# Substitutions at the interface of a minibinder and a GNAT acetyltransferase

A proline in a loop of the target lies at the centre of this site, with aromatic side chains and an arginine from the binder gathered around it. The target is a GNAT family N-acetyltransferase from a Rhodospirillaceae bacterium, and the starting design is a helical minibinder of 94 residues.

Target sequence: MNTALQTLETERLILRPFVAADLAALTPIYGDAAVMAIRKLGVQTPAQTELELVAIIDHWARHGFGLWAVLDRRGGALLGECGLRYRAPVQAEDSEIEISYGLATAAWGRGLATEASLAAMAHGFDVIGLTEIVAVAKASNQASHWVMEKLGMHLAETWGRDGLGRVKYIVNAEEFKKPAMRKTIHEAL

Starting design: SLSRKLNRAIEEIYDFMDWSERYRLENAILERDYEELERIVMNGAKAHPELIEIYKELIIALLEQDDDKKFFKKLKKILKAIEKRMRERERRRR

The two are predicted to dock like this:
């Protein structure tokens, strides 16, 4: 098992599989109220973060892909996570594969979520051989809608009530390989 | 594998759960751990009352799929608890 083969490089980022030593750097990111407010869940304790990191590493071990640690290319600081994950943790291969990201607030507004996600999705389609990727976000999270659209995804579904609105975006391998998307991927890598 | 209707209900709830919560829910269903399932559902509905209808739909989907008579009886108990809370919310509305 060679994690160097699973490392992705972009203009500004290094994406590598998570390791247990990343816990100390990940804990303040998952403990940040601003970061977690735009996600479905609240702030996580250090113990909850450790459980999530174990699950992230386990996904890589079981499936050969997962959520990447997103590092700043300059200096190697952990900026957050981005990657691909089965939606169901136990009967995983019966479920959809989701693109997901969560970056520290210092990384926002710089196009880094799009840059990381394009690299992760290209890897998923071209190397892992995935056929379809979904993304789910709060209907109120306009920034995520912009990212999903820049990834070439299209709105497939909406649901939820009383402030719980959710959207699902989807893209298949064929749609992702269109010439316009290939140019965008090239520029991000 | 789980039925389409059950998988749909689970996926709607997953959007409000972190990975460890998804793992706990899926395991509770697969292992027929009704105590854990009841705890997850009732605590979730308490923390997020707006999800109560989605939790009801999950339990109904489980009742339609599950043929284990002991688990079936426990699922009906959970459904009644959900319906009671829904009626209490309706009364407070007016």
């Amino acid at each position: 098992m060679n994690t160097a083969l699973q490392t992705l490089e972009t203009e500004r980022l290094i994406l590598r599989p998570f390791v247990a030593a990343d816990l100390a750097a990940l804990t303040p990111i998952y403990g940040d109220a601003a970061v977690m407010a735009i996600r479905k869940l609240g702030v996580q304790t250090p113990a909850q973060t450790e459980l999530e990191l174990v699950a992230i590493i386990d996904h890589w071990a079981r499936h050969g892909f997962g959520l990447w640690a997103v590092l700043d290319r300059r200096g190697g600081a952990l900026l957050g996570e981005c990657g691909l994950r089965y939606r169901a943790p136990v009967q995983a291969e019966d479920s959809e594969i989701e693109i997901s990201y969560g970056l520290a607030t210092a990384a926002w507004g710089r196009g880094l979520a799009t840059e990381a996600s394009l690299a992760a999705m290209a890897h998923g389609f071209d190397v892992i051989g995935l056929t379809e990727i979904v993304a789910v976000a709060k209907a109120s999270n306009q920034a995520s809608h912009w990212v999903m659209e820049k990834l070439g995804m299209h709105l497939a579904e909406t649901w939820g009530r009383d402030g719980l609105g959710r959207v699902k975006y989807i893209v298949n391998a064929e749609e992702f390989k269109k010439p316009a998307m290939r140019k965008t991927i090239h520029e991000a890598l | 594998s789980l039925s389409r209707k059950l998988n749909r209900a689970i996926e709607e709830i997953y959007d409000f759960m972190d990975w460890s919560e998804r793992y706990r829910l899926e395991n509770a269903i697969l292992e027929r751990d009704y105590e854990e399932l009841e705890r997850i559902v009732m605590n979730g509905a308490k923390a997020h009352p707006e999800l109560i209808e989605i939790y009801k739909e999950l339990i109904i989907a489980l009742l339609e799929q599950d043929d284990d008579k002991k688990f079936f009886k426990k699922l009906k108990k959970i459904l009644k608890a959900i319906e009671k809370r829904m009626r209490e919310r309706e009364r407070r509305r007016r």

All structures and effects described here are computed predictions, not measurements. Each mutant carries substitutions in the binder and is compared with the working design, the best one found up to that point.

## The loop around target Pro89

With E26Q, the binder is predicted to hold the target far more loosely. Binder Glu26, in helix 2, rests on target Val90 and hydrogen-bonds to the backbone of Val90 and Gln91. The mutant has no reliable bound arrangement, and because glutamine can also form hydrogen bonds, these contacts do not explain so large a loss.

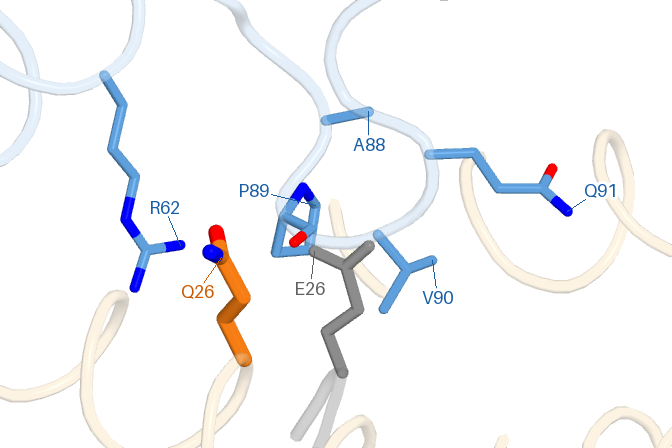
E26Q beside target Pro89, Val90 and Gln91, with the old side chain in gray, the new one in orange and target residues in blue. Dashes in these pictures mark polar contacts in a single prediction; the text follows the consensus of the predictions, so the two can differ.

Introduced into the working design, R22N produces a large loss in predicted binding. Binder Arg22 lies against target Pro89 and hydrogen-bonds to the backbone of Arg87, despite the nearby positive charges of target Lys40 and Arg87. The mutant cannot be placed with confidence, possibly because asparagine is too short to make these contacts.

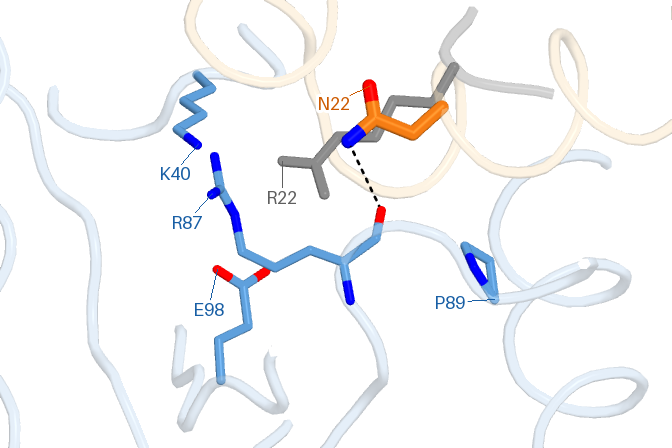
R22N with target Lys40, Arg87, Pro89 and Glu98.

## Binder helix 1 and the turn into helix 2

In the R8N/M17W mutant, predicted recognition of the target is poorer. Binder Arg8 forms a salt bridge with target Glu157, while binder Met17 only grazes target Leu41. The mutant's position is uncertain, and either the lost charge or the added bulk could be responsible.

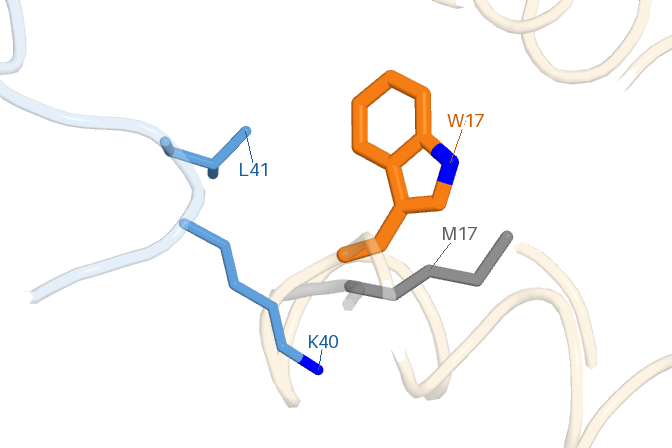
M17W near target Lys40 and Leu41.

The pair D15E/W19P appears highly detrimental to modelled binding. Binder Asp15 forms salt bridges with target Lys40 and Arg87, and binder Trp19 covers target Ala55, His59, Arg85, Tyr86, Arg87 and Pro89. No dependable complex emerges. Proline removes the large ring and a backbone NH, a plausible cause, although its effect is not separated from that of D15E.

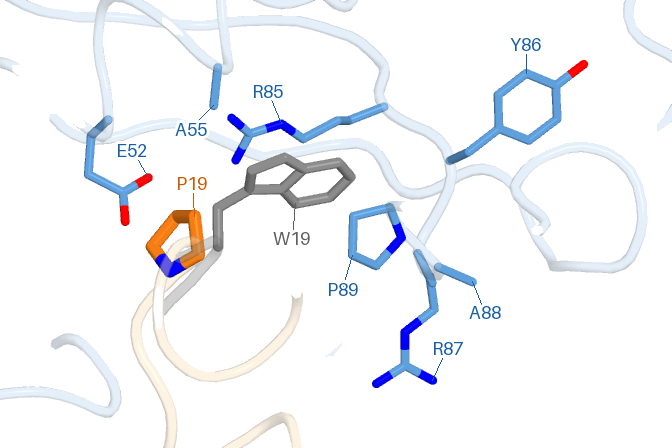
W19P, laid onto the earlier pose, with target Glu52, Ala55, Arg85, Tyr86 and Pro89.

Following D15Y/W19Y, the binder is expected to bind more tightly. Binder Tyr15 gives up the aspartate's salt bridges, but lies against target Val136, Ala137, Lys138 and Arg166 and hydrogen-bonds to the Lys138 backbone. Binder Tyr19 keeps most of the tryptophan's packing and adds a hydrogen bond to the backbone of target Tyr86. Nearby, binder Phe16 reaches target Leu41, and binder Asp18 and Ser20 gain hydrogen bonds to target Gln44 and Glu52, respectively.

Tyrosine may suit both sites because it combines a flat packing surface with a polar tip, though neither substitution is tested alone. This mutant becomes the working design.

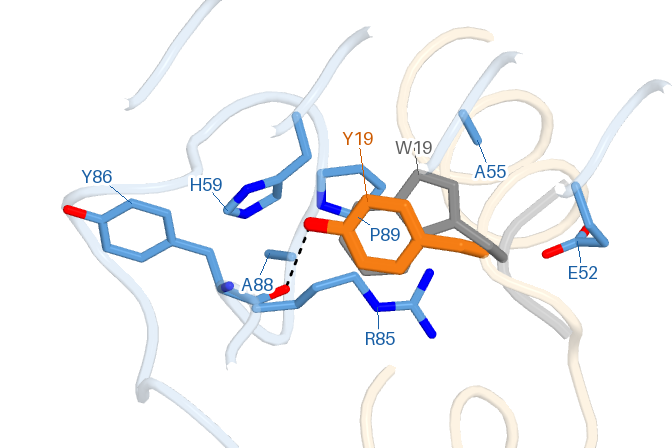
W19Y among target Glu52, Ala55, His59, Arg85, Tyr86 and Pro89.

With E11T/E12S/D18E/S20N, the computed binding is looser. Binder Thr11 gains packing on target Arg87 and Trp159, but binder Ser12 has only hydrogen bonds where glutamate packed on target Trp159 and formed a salt bridge with Arg166. Binder Glu18 and Asn20 lose the side-chain hydrogen bonds to target Gln44 and Glu52, and binder Tyr14, Tyr15 and Phe16 each lose some packing. Together, these losses seem to outweigh the gains.

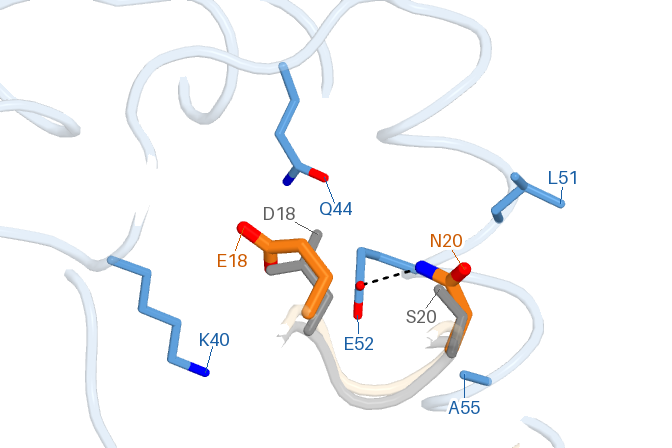
D18E and S20N with target Lys40, Gln44, Leu51 and Glu52.

Placed in the working design, Y15E/Y19E causes a steep drop in predicted binding. Both binder tyrosines, with their packing and their hydrogen bonds to the target backbone, give way to carboxylates, and no credible pose remains. The nearby target Arg85 and Arg166 apparently do not make negative charge a substitute for the rings.

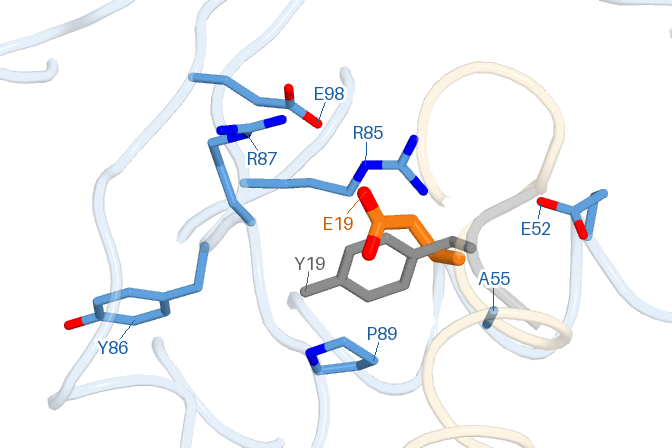
Y19E, laid onto the earlier pose, with target Glu52, Arg85, Tyr86 and Pro89.

## The flanks at target Val90 and Leu164

In the Y23Q/E26M mutant, modelled recognition is much poorer. Binder Tyr23 normally covers target Pro89 and Val90, while binder Glu26 bonds to the backbone of the same loop. The ring and the carboxylate disappear together, and without a trustworthy complex their contributions cannot be separated.

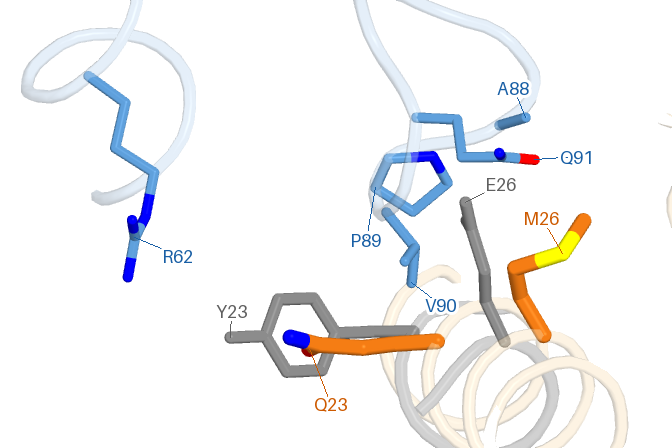
Y23Q and E26M beside target Pro89, Val90 and Gln91.

I54Y appears detrimental to predicted binding. Binder Ile54, in helix 4, only brushes target Arg161, Leu164 and Arg166, and the tyrosine finds no consistent partner. Elsewhere, binder Glu11 gains a salt bridge to target Arg87, among other new contacts, but binder Tyr14 loses target Pro89, and binder Phe16 and His48 lose target Leu41. The effect is probably indirect, through a change in how the binder sits.

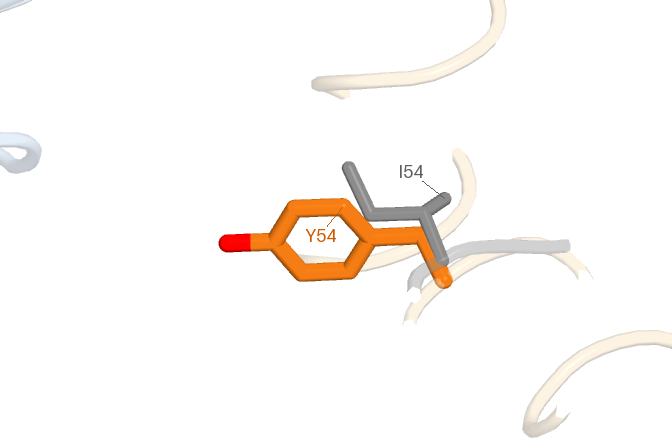
I54Y, with the old binder laid onto the new pose and no target residue close enough to draw.

## From target Trp159 to Glu52 and the Pro89 loop

Following E12W/D18H/Y19E/E50S, the binder is expected to bind far less tightly. Binder Glu50 has little contact to lose, but the other substitutions replace the partners of target Arg166, Gln44 and Tyr86, and the mutant finds no convincing placement. As in the earlier mutant containing Y19E, loss of the ring is a likely but unisolated contributor.

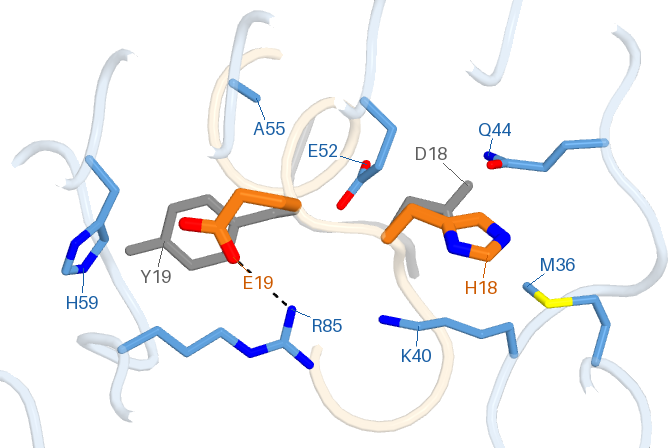
D18H and Y19E with target Lys40, Gln44, Glu52, His59 and Arg85.

With E12I/E26A, the binder is predicted to bind about as well as the working design, which is retained. Binder Ile12 still rests on target Trp159 and binder Ala26 on target Val90, but the salt bridge to target Arg166 and the hydrogen bonds to the loop are gone. Binder Tyr15 also loses target Ala137 and Lys138. New packing, including binder Phe16 and Leu51 on target Trp159, may compensate. In this combination, at least, the hydrogen bonds of binder Glu26 are dispensable.

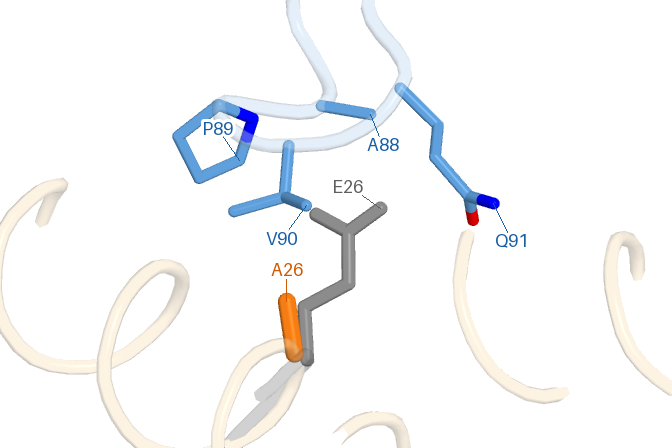
E26A next to target Ala88, Pro89, Val90 and Gln91.

Introducing E12V/Y19W produces a loss in computed binding. Binder Val12 keeps contact with target Trp159 without the salt bridge, much as isoleucine does. Binder Trp19 still meets target His59, Arg85 and Pro89, but loses Ala55 and the hydrogen bonds to Glu52 and Tyr86. This suggests that tyrosine fits the site better, although the valine may contribute to the loss.

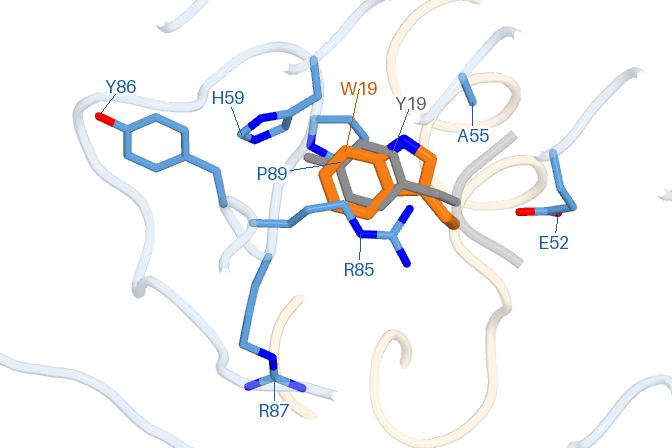
Y19W among target Glu52, His59, Arg85, Tyr86 and Pro89.

In the Y23W/E26M mutant, predicted recognition is far poorer. Binder position 23 stays aromatic, yet no reliable arrangement against target Pro89 and Val90 is found. Both mutants containing E26M fare badly, which casts suspicion on the methionine, but both also replace binder Tyr23.

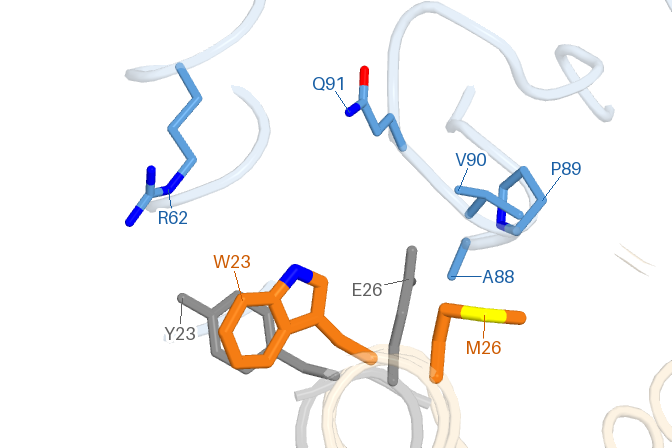
Y23W and E26M with target Arg62, Pro89, Val90 and Gln91.

D18M appears beneficial to predicted binding. Binder Asp18, in the loop between helices 1 and 2, hydrogen-bonds to target Gln44 but holds its negative charge close to target Glu52. Methionine packs against target Lys40, Gln44 and Glu52 and extends to Tyr30 and Met36, while binder Tyr19 loses contact with target Ala55.

Relief of charge repulsion and added nonpolar packing probably more than repay the lost hydrogen bond. The gain belongs to this substitution alone, and it enters the working design.

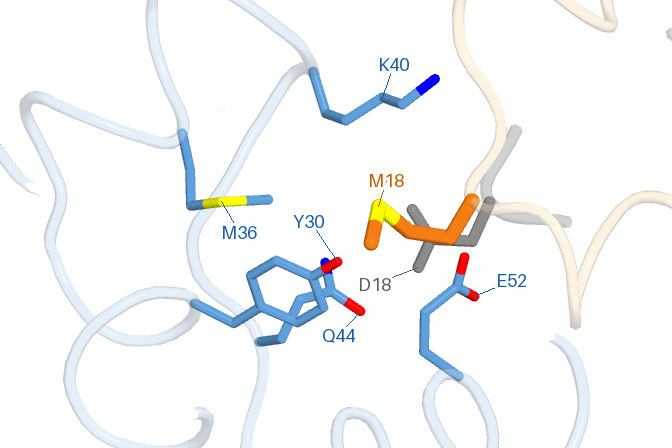
D18M with target Tyr30, Met36, Lys40, Gln44 and Glu52.

## Binder helix 2 and the N-terminal region

Following S1T/Y14W/M18I/R22W, the binder is expected to bind much less tightly. Binder Ser1 is peripheral, but binder Tyr14 lies along target Arg87, Ala88 and Pro89, and binder Arg22 now also forms a salt bridge with target Glu98. The mutant has no well-defined pose. The tryptophans may crowd the target loop, the salt bridge cannot form, and isoleucine may lack the reach of binder Met18.

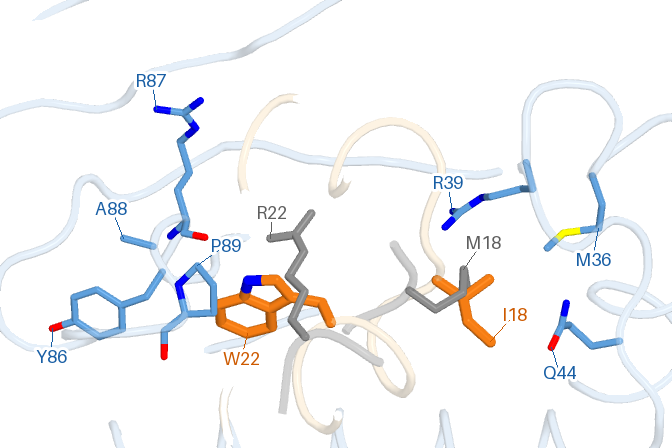
M18I and R22W with target Met36, Gln44, Arg87 and Pro89.

With L2N/S20R/R22F/Y23M, modelled binding is far looser. Binder Leu2 scarcely meets the target, whereas binder Ser20, Arg22 and Tyr23 make polar contacts with target Glu52, Glu98 and Asp58, respectively. No secure placement survives their replacement. The cause is not isolated, but every mutant lacking binder Arg22 shows a large predicted loss.

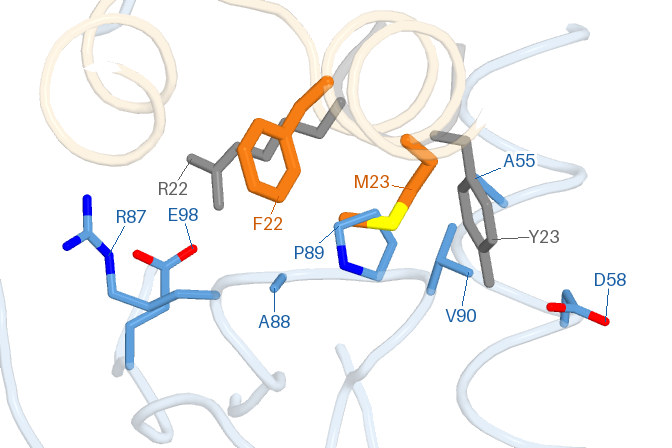
R22F and Y23M, laid onto the earlier pose, with target Asp58, Arg87, Pro89 and Glu98.

Introduced into the working design, N7K/E12D/Y23I/E26D produces a gain in predicted binding and is carried forward. Binder Lys7 only skims target Asp94, and binder Asp12 keeps the hydrogen bond to target Trp159 and the salt bridge with Arg166. Binder Ile23 retains only target Pro89, while binder Asp26 rests on target Pro89 and Val90 without the former backbone hydrogen bonds.

Elsewhere, binder Glu11 gains a backbone hydrogen bond to target Arg87, whose charge is no longer close to that of binder Arg22. The substituted residues' own contacts do not readily explain the gain, so a better fit around target Arg87 may be responsible.

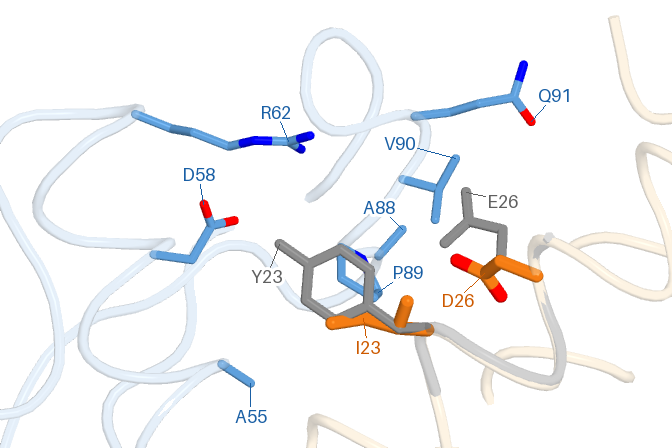
Y23I and E26D with target Ala55, Asp58, Pro89, Val90 and Gln91.

## The interface as a whole

The best design overall carries N7K, E12D, D15Y, D18M, W19Y, Y23I and E26D. It is predicted to bind far better than the starting design, and its interface is modelled with confidence.

Final design: SLSRKLKRAIEDIYYFMMYSERIRLDNAILERDYEELERIVMNGAKAHPELIEIYKELIIALLEQDDDKKFFKKLKKILKAIEKRMRERERRRR

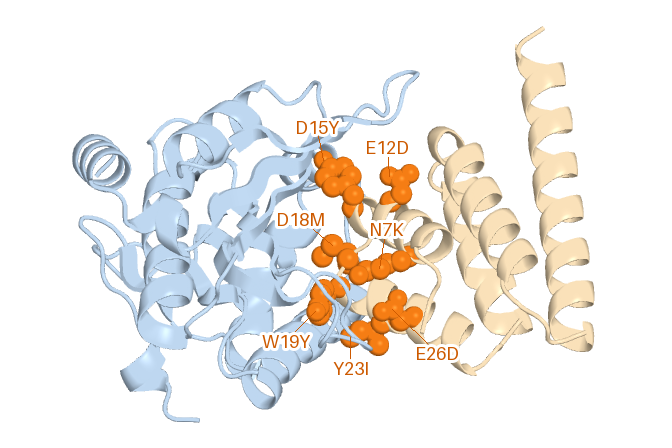
The final complex, with the target in pale blue, the binder in pale orange and side chains that differ from the start as orange spheres.

The predictions favor a binder anchored around the turn from helix 1 into helix 2. Tyrosines at binder positions 15 and 19 supply ring packing and hydrogen bonds to the backbone of target Lys138 and Tyr86. Binder position 18 does best with a flexible, nonpolar methionine that reaches target Tyr30 and Met36, and position 22 with an arginine that spans target Pro89, the Arg87 backbone and Glu98.

On less direct evidence, the predictions favor serine at binder position 20 facing target Glu52, aspartate at 12 facing target Arg166, and isoleucine at 23 with aspartate at 26 against the target's Pro89 loop. They disfavor an acid at binder position 18, replacement of Arg22, glutamine at 26 and tyrosine at 54, as well as combinations that put methionine at 26 or remove the aromatic ring at 19.